Designing an antibody Fv against a stress responsive protein from Eubacteriales

A glutamate projects from a helix of the target, a stress responsive protein from Eubacteriales, and places a negative charge beside the antibody's heavy-chain loops. The rest of the site spans that helix, the loop after it and a second helical region. All structures and binding outcomes here are computed predictions for the target–binder complex, and none is measured.

Target sequence, possibly one domain of the protein: MIKHVVCQKFADKQDAQQAAEMLRALVGVIPSLKSMEVGIDFLGSERSYDLVLIAEFENEEGLHAYDAHPAHGEVRKFIRAHRTGTVSVDFYC

Starting Fv: VH: EVQLVESGGDLVKPGGSLKLSCAASGFTFSDHWMSWVRQTPDKRLEWVATILRVGSYGYYPDTVKGRFTISRDNAKNTLYLQMSSLKSEDTAMYYCTRSIREEGGIPTAMDYWGQGTSVTVSS VL: NIMMTQSPSSLAVSAGEKVTMNCKSSQSLINYAKGKYSLAWYQQKPGQSPKLLIYWASTRESGVPDRFTGSGSGTDFTLTISSVQTEDLAVYYCHQYLYIFSHTFGGGTKLEIK

The predicted pose of the binder on its target:
Amino acid sequence: MIKHVVCQKFADKQDAQQAAEMLRALVGVIPSLKSMEVGIDFLGSERSYDLVLIAEFENEEGLHAYDAHPAHGEVRKFIRAHRTGTVSVDFYC
Amino acid sequence: EVQLVESGGDLVKPGGSLKLSCAASGFTFSDHWMSWVRQTPDKRLEWVATILRVGSYGYYPDTVKGRFTISRDNAKNTLYLQMSSLKSEDTAMYYCTRSIREEGGIPTAMDYWGQGTSVTVSS
Amino acid sequence: NIMMTQSPSSLAVSAGEKVTMNCKSSQSLINYAKGKYSLAWYQQKPGQSPKLLIYWASTRESGVPDRFTGSGSGTDFTLTISSVQTEDLAVYYCHQYLYIFSHTFGGGTKLEIK
Repeated sequence: MIKHVVCQKFADKQDAQQAAEMLRALVGVIPSLKSMEVGIDFLGSERSYDLVLIAEFENEEGLHAYDAHPAHGEVRKFIRAHRTGTVSVDFYC
Repeated sequence: EVQLVESGGDLVKPGGSLKLSCAASGFTFSDHWMSWVRQTPDKRLEWVATILRVGSYGYYPDTVKGRFTISRDNAKNTLYLQMSSLKSEDTAMYYCTRSIREEGGIPTAMDYWGQGTSVTVSS
Repeated sequence: NIMMTQSPSSLAVSAGEKVTMNCKSSQSLINYAKGKYSLAWYQQKPGQSPKLLIYWASTRESGVPDRFTGSGSGTDFTLTISSVQTEDLAVYYCHQYLYIFSHTFGGGTKLEIK
């Protein structure tokens, strides 16, 4: 089991809301995506990001299939066009 | 009563532009994904565009991508379709549609359709 | 792109008869979170807009008569009208909504009453 955790930062918080809506719409349509949780930051501290996704995959092949899936491509395009920062951690669990 | 009322359909020449509107009432407009679907003269139904609740991103098939822009004004309960570089193939009845509200925000069927507005692209 | 093939293109039956029409997709329409298929059926009566009958392949929309039944799985789907009424004269369309960026309608089945 792999967890894929990505935090995104946006200049316009409406873009974080839009990205979250687009990410949540992936649930159930990408076979290798076992689960996904998407959160919007409420704290707004100096080191806070705006959005987090937490996704689960059976293995690394599943993660690569998710990354390459056409359904993921549209949300990736939107996020790349609007994000000002991103960090991620991928780990075995 | 849920109502969707389209307007702005007209006769235009190829290469022209047109903006369609859809006035929504009887439901919480901002809770629903909205779409445009067109019916061509041969009675085929074709999806044209979908816009999510936040409203800053639209989805399109390749046939209209780059020429059509879907937008919404949640304060005015209105959906729009800006059409440009119109072609004869764009001749159709254009329907405003509402998607079923689904917990979690996933794609669903269209449970309400307006009466449509007619667009004719002809020399 | 997900292709949708609908058959037959038209049929005529007498009132009271059972009608079956089919819709086939070029790939599975399963939504893994719902455990259901992203497939809808619409009825369009002459001079009217389409009206939703069935969604998630077999869920009847509120107000739709019990004689309308959706069934099927994977890539093969069926709309059945158990006892056709004269007011059922319409074109019937299937619709796949698997991805947010992809919606495809079948070509329609025209039902006529003899």

Antibody residues carry H: for the heavy chain or L: for the light chain, and target residues have no prefix. Numbering is sequential along each chain and follows no antibody scheme.

At the start, that glutamate, Glu21, forms a salt bridge with H:Arg53 and a hydrogen bond with H:Trp33. CDR-H2 also reaches Gln17, Gln18, Met22, Glu74 and Phe78. CDR-L1 lies along the loop from Val27 to Pro31, while CDR-L3 meets Val29, His69, Pro70 and Ala71. Each round mutates the template, meaning the best design so far, and is compared with it.

Round 1. L:p.Leu98Glu underperforms in silico and is dropped. This CDR-L3 position only grazes Val29 with either side chain, but the neighbouring L:Tyr99 loses its packing on Ala71. A carboxylate plausibly fits poorly beside a nonpolar valine, which cannot compensate it for any water it sheds.

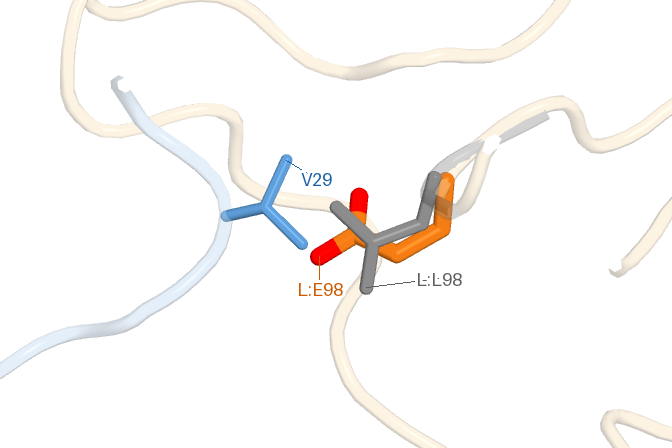
L:p.Leu98Glu is shown near Val29, with the old side chain in gray, the new one in orange and the target in blue. In every panel, a dashed line is a polar contact in that particular model; the text goes by what most predictions agree on, which may be fewer bonds.

Round 2. With L:p.Tyr32Val + L:p.Phe101Met, the modelled interaction gets much weaker, and the template stays. L:Tyr32 in CDR-L1 normally makes a backbone-to-backbone hydrogen bond with Gly28 and packs on Gly28 and Pro31. L:Phe101 in CDR-L3 rests against Pro70 and Ala71. The double mutant has no reliable predicted structure on the target, and neither mutation can be blamed individually.

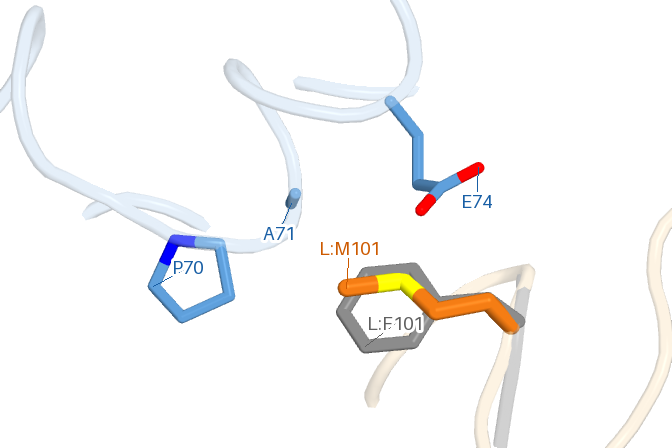
L:p.Phe101Met is shown with Pro70, Ala71 and Glu74.

Round 3. H:p.Gly104Arg leaves the modelled interaction essentially unchanged and is not kept. Both glycine and arginine at this CDR-H3 position merely brush Arg24. Like charges might repel at close range, but this position seems too peripheral for that to matter.

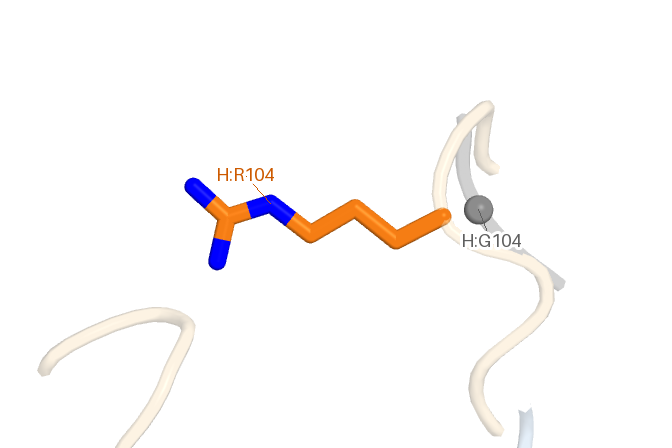
H:p.Gly104Arg is shown with no target residue near enough to draw.

Round 4. H:p.Ser56Tyr + L:p.Tyr32Arg is expected to be a far weaker binder and is discarded. In the template, H:Ser56 of CDR-H2 hydrogen-bonds to Gln18 through its backbone and side chain, while L:Tyr32 lies on Gly28 and Pro31. The pair adds bulk at one site and charge at the other, but with no dependable pose we cannot tell which matters.

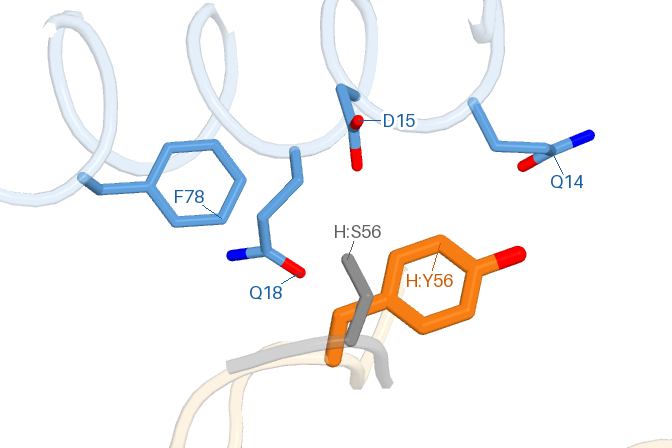
H:p.Ser56Tyr is shown with Gln14, Asp15, Gln18 and Phe78.

Round 5. L:p.Ile100Leu performs about as well as the template in silico, so isoleucine stays. The leucine packs on Ala25, which the CDR-L3 isoleucine only skims. The two residues are isomers, and rearranging the same nonpolar bulk apparently gains too little to register.

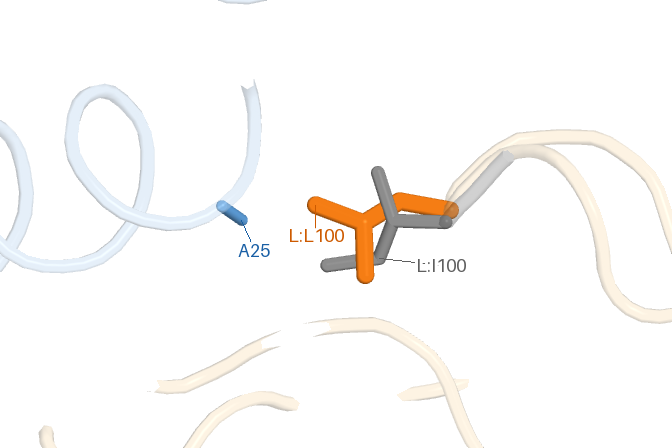
L:p.Ile100Leu is shown beside Ala25.

Round 6. The modelled interaction gets weaker with H:p.Tyr57Phe, which is set aside. Phenylalanine preserves this CDR-H2 residue's backbone hydrogen bond to Gln18 and its packing on Gln18, Met22 and Phe78. It lacks the hydroxyl that bonds to Glu74, so that bond probably contributes in this template.

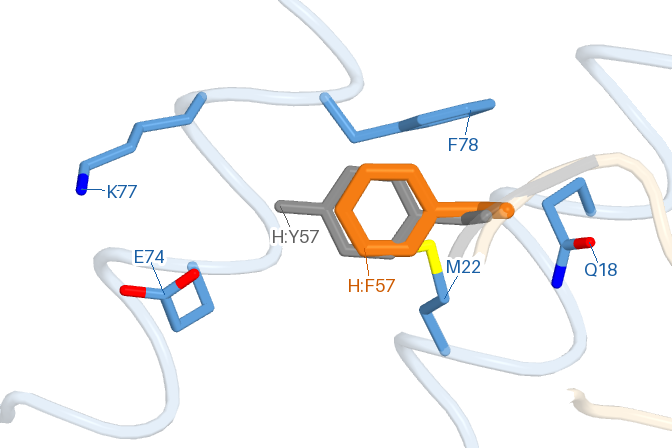
H:p.Tyr57Phe is shown with Gln18, Met22, Glu74, Lys77 and Phe78.

Round 7. H:p.Val54Thr underperforms badly in silico and is rejected. H:Val54 in CDR-H2 packs on Gln17 and Gln18, and its backbone hydrogen-bonds to Glu21. Threonine has nearly the same shape, with a hydroxyl replacing a methyl, yet it yields no trustworthy pose. The position may need a nonpolar surface, since even glutamines offer methylene groups to pack against.

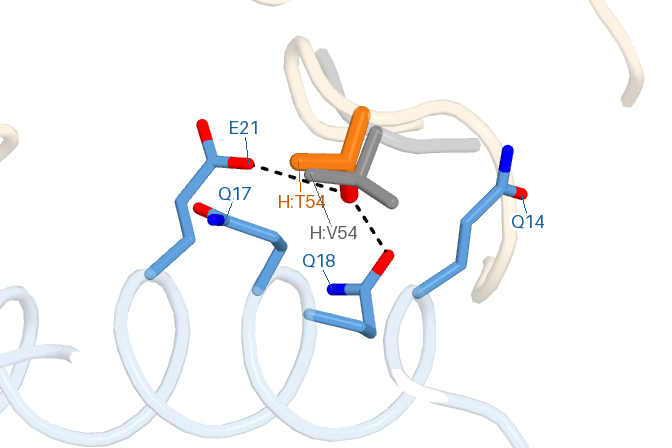
H:p.Val54Thr is shown with Gln14, Gln17, Gln18 and Glu21.

Round 8. H:p.Val54Lys is expected to bind much more weakly, and valine remains. A positive charge near Glu21 might look attractive, but H:Arg53 already pairs with that residue, and the mutant cannot be placed reliably. Together with threonine, this suggests that the spot against Gln17 and Gln18 suits a compact hydrophobic side chain.

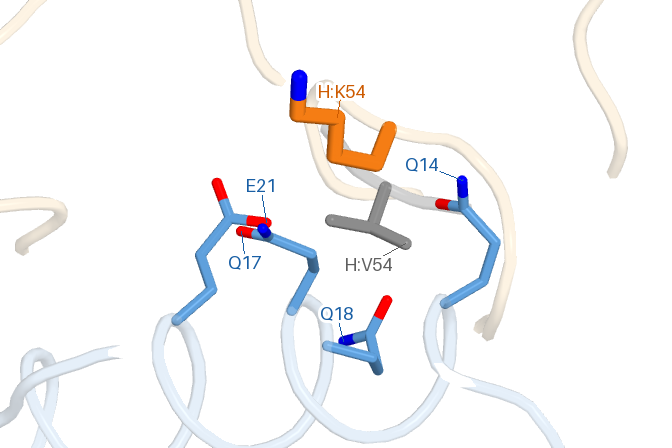
H:p.Val54Lys is shown with Gln14, Gln17, Gln18 and Glu21.

Round 9. Under L:p.Tyr32Pro, the modelled interaction weakens sharply, and the template stands. Proline removes the aromatic ring that covers Gly28 and Pro31. It also has no amide hydrogen and restricts the backbone, so it could disturb the main-chain bond to Gly28. No credible pose emerges to check this.

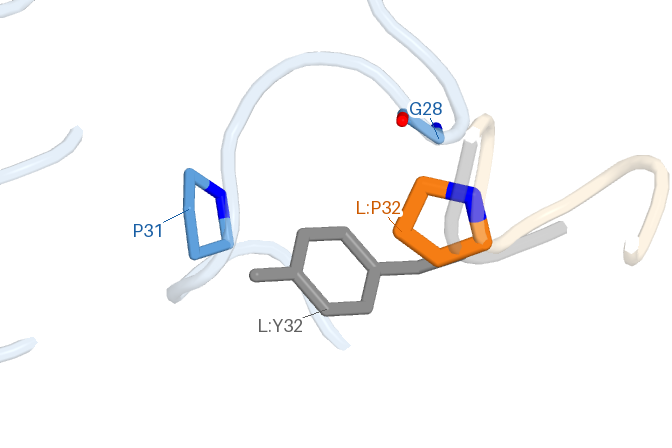
L:p.Tyr32Pro is shown with Gly28 and Pro31.

Round 10. L:p.Tyr32Lys underperforms by a wide margin in silico and is not adopted. Lysine can form ordinary backbone hydrogen bonds, so proline's peculiarities cannot explain both results. Gly28 and Pro31 offer no countercharge, which may count against lysine, but the binding geometry is too uncertain to establish a cause.

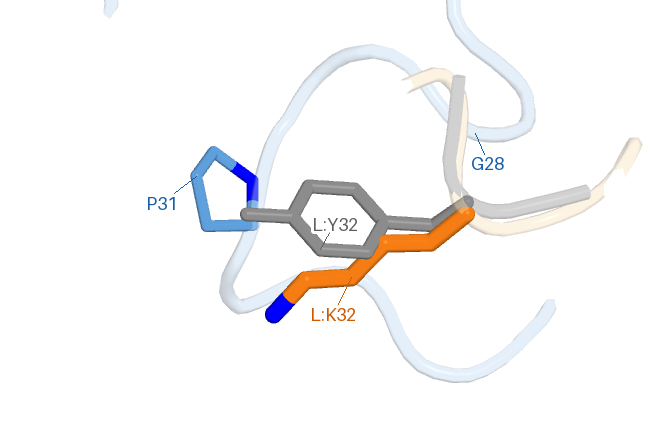
L:p.Tyr32Lys is shown with Gly28 and Pro31.

Round 11. L:p.Asn31Ala is expected to be a much weaker binder, so asparagine stays. L:Asn31 simply packs on Gly28, a modest contact that does not explain why the mutant loses any well-defined pose. Asparagine often helps shape loops, and it may support CDR-L1 in that way here.

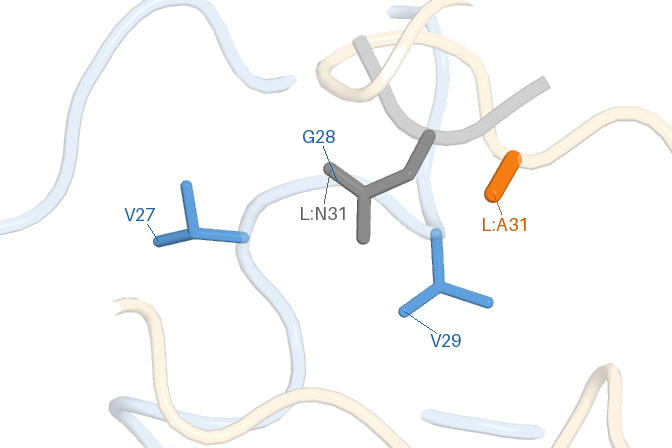
L:p.Asn31Ala is shown with Val27, Gly28 and Val29.

Round 12. L:p.Leu98Val makes no appreciable difference in silico and is left behind. Valine, like leucine, scarcely reaches Val29. The packing of L:Tyr99 on Ala71 disappears, just as in round 1, but this time without a penalty. That points to glutamate's own chemistry as the likelier cause of the earlier loss.

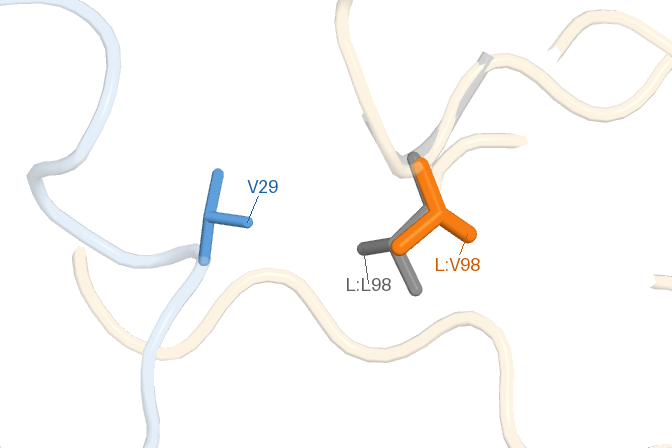
L:p.Leu98Val is shown near Val29.

Round 13. The modelled interaction becomes far weaker with H:p.Arg53Phe + H:p.Ser56Pro, and neither mutation is kept. Phenylalanine cannot reproduce the salt bridge from H:Arg53 to Glu21, and proline removes the hydroxyl and backbone NH available for bonding to Gln18. Either change could unsettle CDR-H2. No convincing pose results, and their effects cannot be separated.

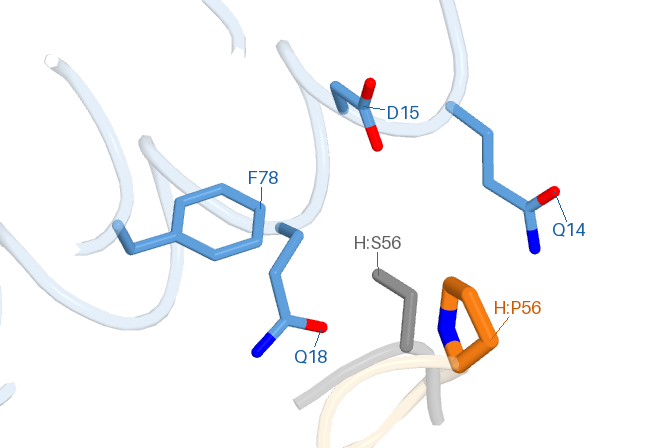
H:p.Ser56Pro is shown with Gln14, Asp15, Gln18 and Phe78.

Round 14. L:p.Ile100Phe outperforms the template in silico and replaces it. Where isoleucine hardly meets Ala25, phenylalanine packs on Met22, Ala25 and Val75. The larger ring appears to span a hydrophobic patch between the helices that leucine only begins to reach. Meanwhile H:Tyr57 loses its packing on Met22, its backbone bond to Gln18 and its bond to Glu74. The bond that seemed useful in round 6 can therefore be given up in a design that improves overall.

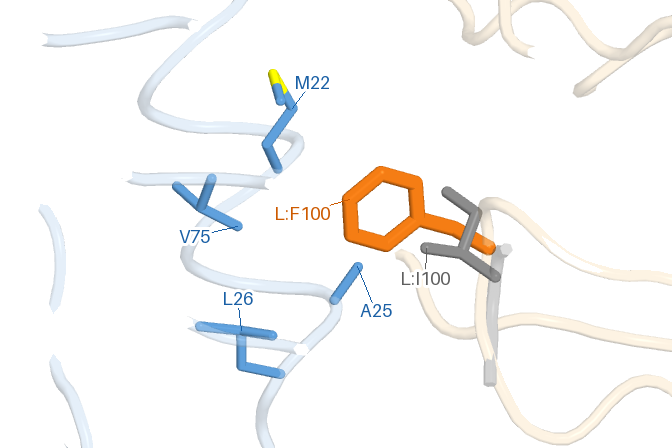
L:p.Ile100Phe is shown with Met22, Ala25, Leu26 and Val75.

Round 15. With L:p.Leu98Tyr, the modelled interaction gets stronger, and the mutation joins L:Phe100 in the template. Tyrosine packs on Val29, turning leucine's marginal touch into a proper contact. Given the glutamate and valine results, this position seems to reward a long reach combined with a broad, uncharged surface.

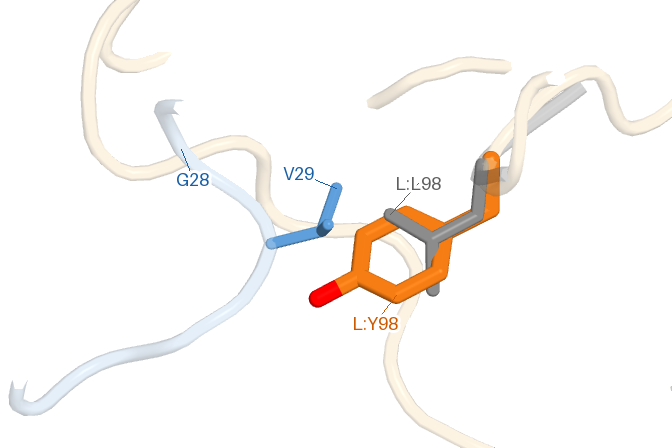
L:p.Leu98Tyr is shown with Gly28 and Val29.

Round 16. H:p.Ser56Val + H:p.Tyr59Phe is expected to be a stronger binder, and both mutations enter the template. By this stage H:Ser56 packs on Gln18 and bonds to it only through the backbone. Valine keeps those interactions and adds packing on Gln14 and Phe78. H:Phe59 rests on Met22 as the tyrosine does, and H:Leu52 regains its packing on Met22. Broader nonpolar contact is a reasonable explanation, but neither mutation is tested alone, so the credit belongs to the pair.

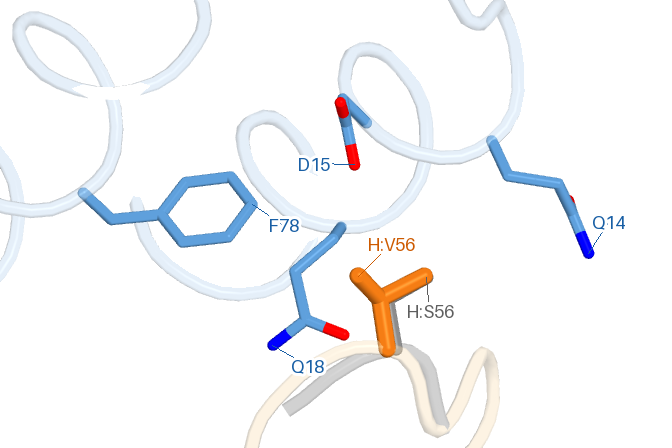
H:p.Ser56Val is shown with Gln14, Asp15, Gln18 and Phe78.

Round 17. L:p.Tyr99Phe is level with the template in silico and is not carried forward. Both rings pack on Val29, His69 and Ala71. The hydroxyl of this CDR-L3 tyrosine makes no hydrogen bond to the target, which probably explains why removing it matters less than in round 6.

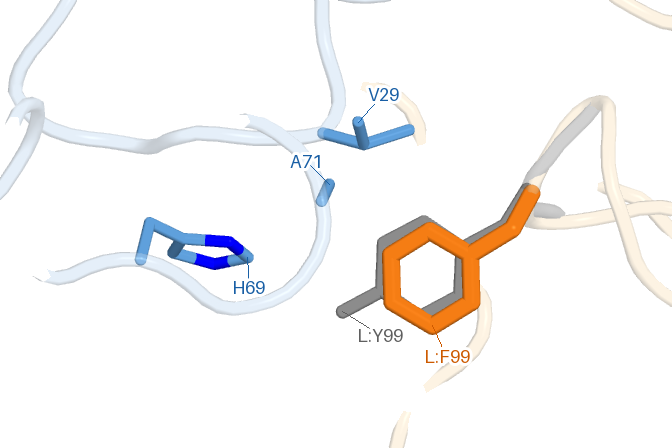
L:p.Tyr99Phe is shown with Val29, His69 and Ala71.

Round 18. L:p.Tyr32Ser is expected to bind about as well as the template, which keeps its tyrosine. Serine gives up the packing on Gly28 and Pro31, but preserves the main-chain bond to Gly28 and adds a side-chain hydrogen bond to that residue's backbone. The new bond may offset the lost packing, so a ring is not essential here. The template has also improved since proline and lysine were tried, and it may simply be more forgiving.

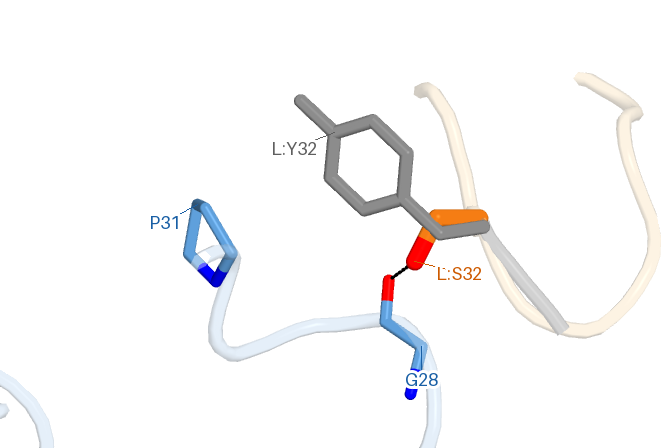
L:p.Tyr32Ser is shown with Gly28 and Pro31.

The best design is the template from round 16, carrying H:p.Ser56Val + H:p.Tyr59Phe + L:p.Leu98Tyr + L:p.Ile100Phe. It far outperforms the starting Fv in silico, and its interface is predicted with confidence.

Final Fv: VH: EVQLVESGGDLVKPGGSLKLSCAASGFTFSDHWMSWVRQTPDKRLEWVATILRVGVYGFYPDTVKGRFTISRDNAKNTLYLQMSSLKSEDTAMYYCTRSIREEGGIPTAMDYWGQGTSVTVSS VL: NIMMTQSPSSLAVSAGEKVTMNCKSSQSLINYAKGKYSLAWYQQKPGQSPKLLIYWASTRESGVPDRFTGSGSGTDFTLTISSVQTEDLAVYYCHQYYYFFSHTFGGGTKLEIK

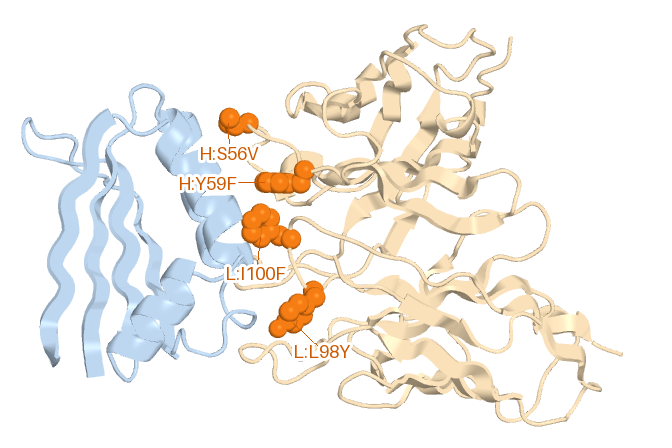
The whole final complex is shown with the target in pale blue, the binder in pale orange and the side chains that differ from the start as orange spheres.

For this target, the predictions favor a polar anchor flanked by hydrophobic packing. The anchor is Glu21, held by the H:Arg53 salt bridge, the H:Trp33 hydrogen bond and the CDR-H2 backbone, although neither side chain is tested alone. Beside it, they favor a compact nonpolar valine at H:54 and, as a pair, valine at H:56 and phenylalanine at H:59. H:Tyr57 covers Gln18 and Phe78, and its hydroxyl is preferred in the starting design.

In CDR-L3, the predictions favor aromatic rings: phenylalanine at L:100 across Met22, Ala25 and Val75, tyrosine at L:98 on Val29, and either residue at L:99. L:Phe101 ends up against Ala71 and Glu74. In CDR-L1, they favor keeping L:Asn31 and the backbone bond from L:32 to Gly28, with tyrosine or, in the improved template, serine at L:32. They disfavor threonine or lysine at H:54, alanine at L:31, proline or lysine at L:32, and glutamate at L:98.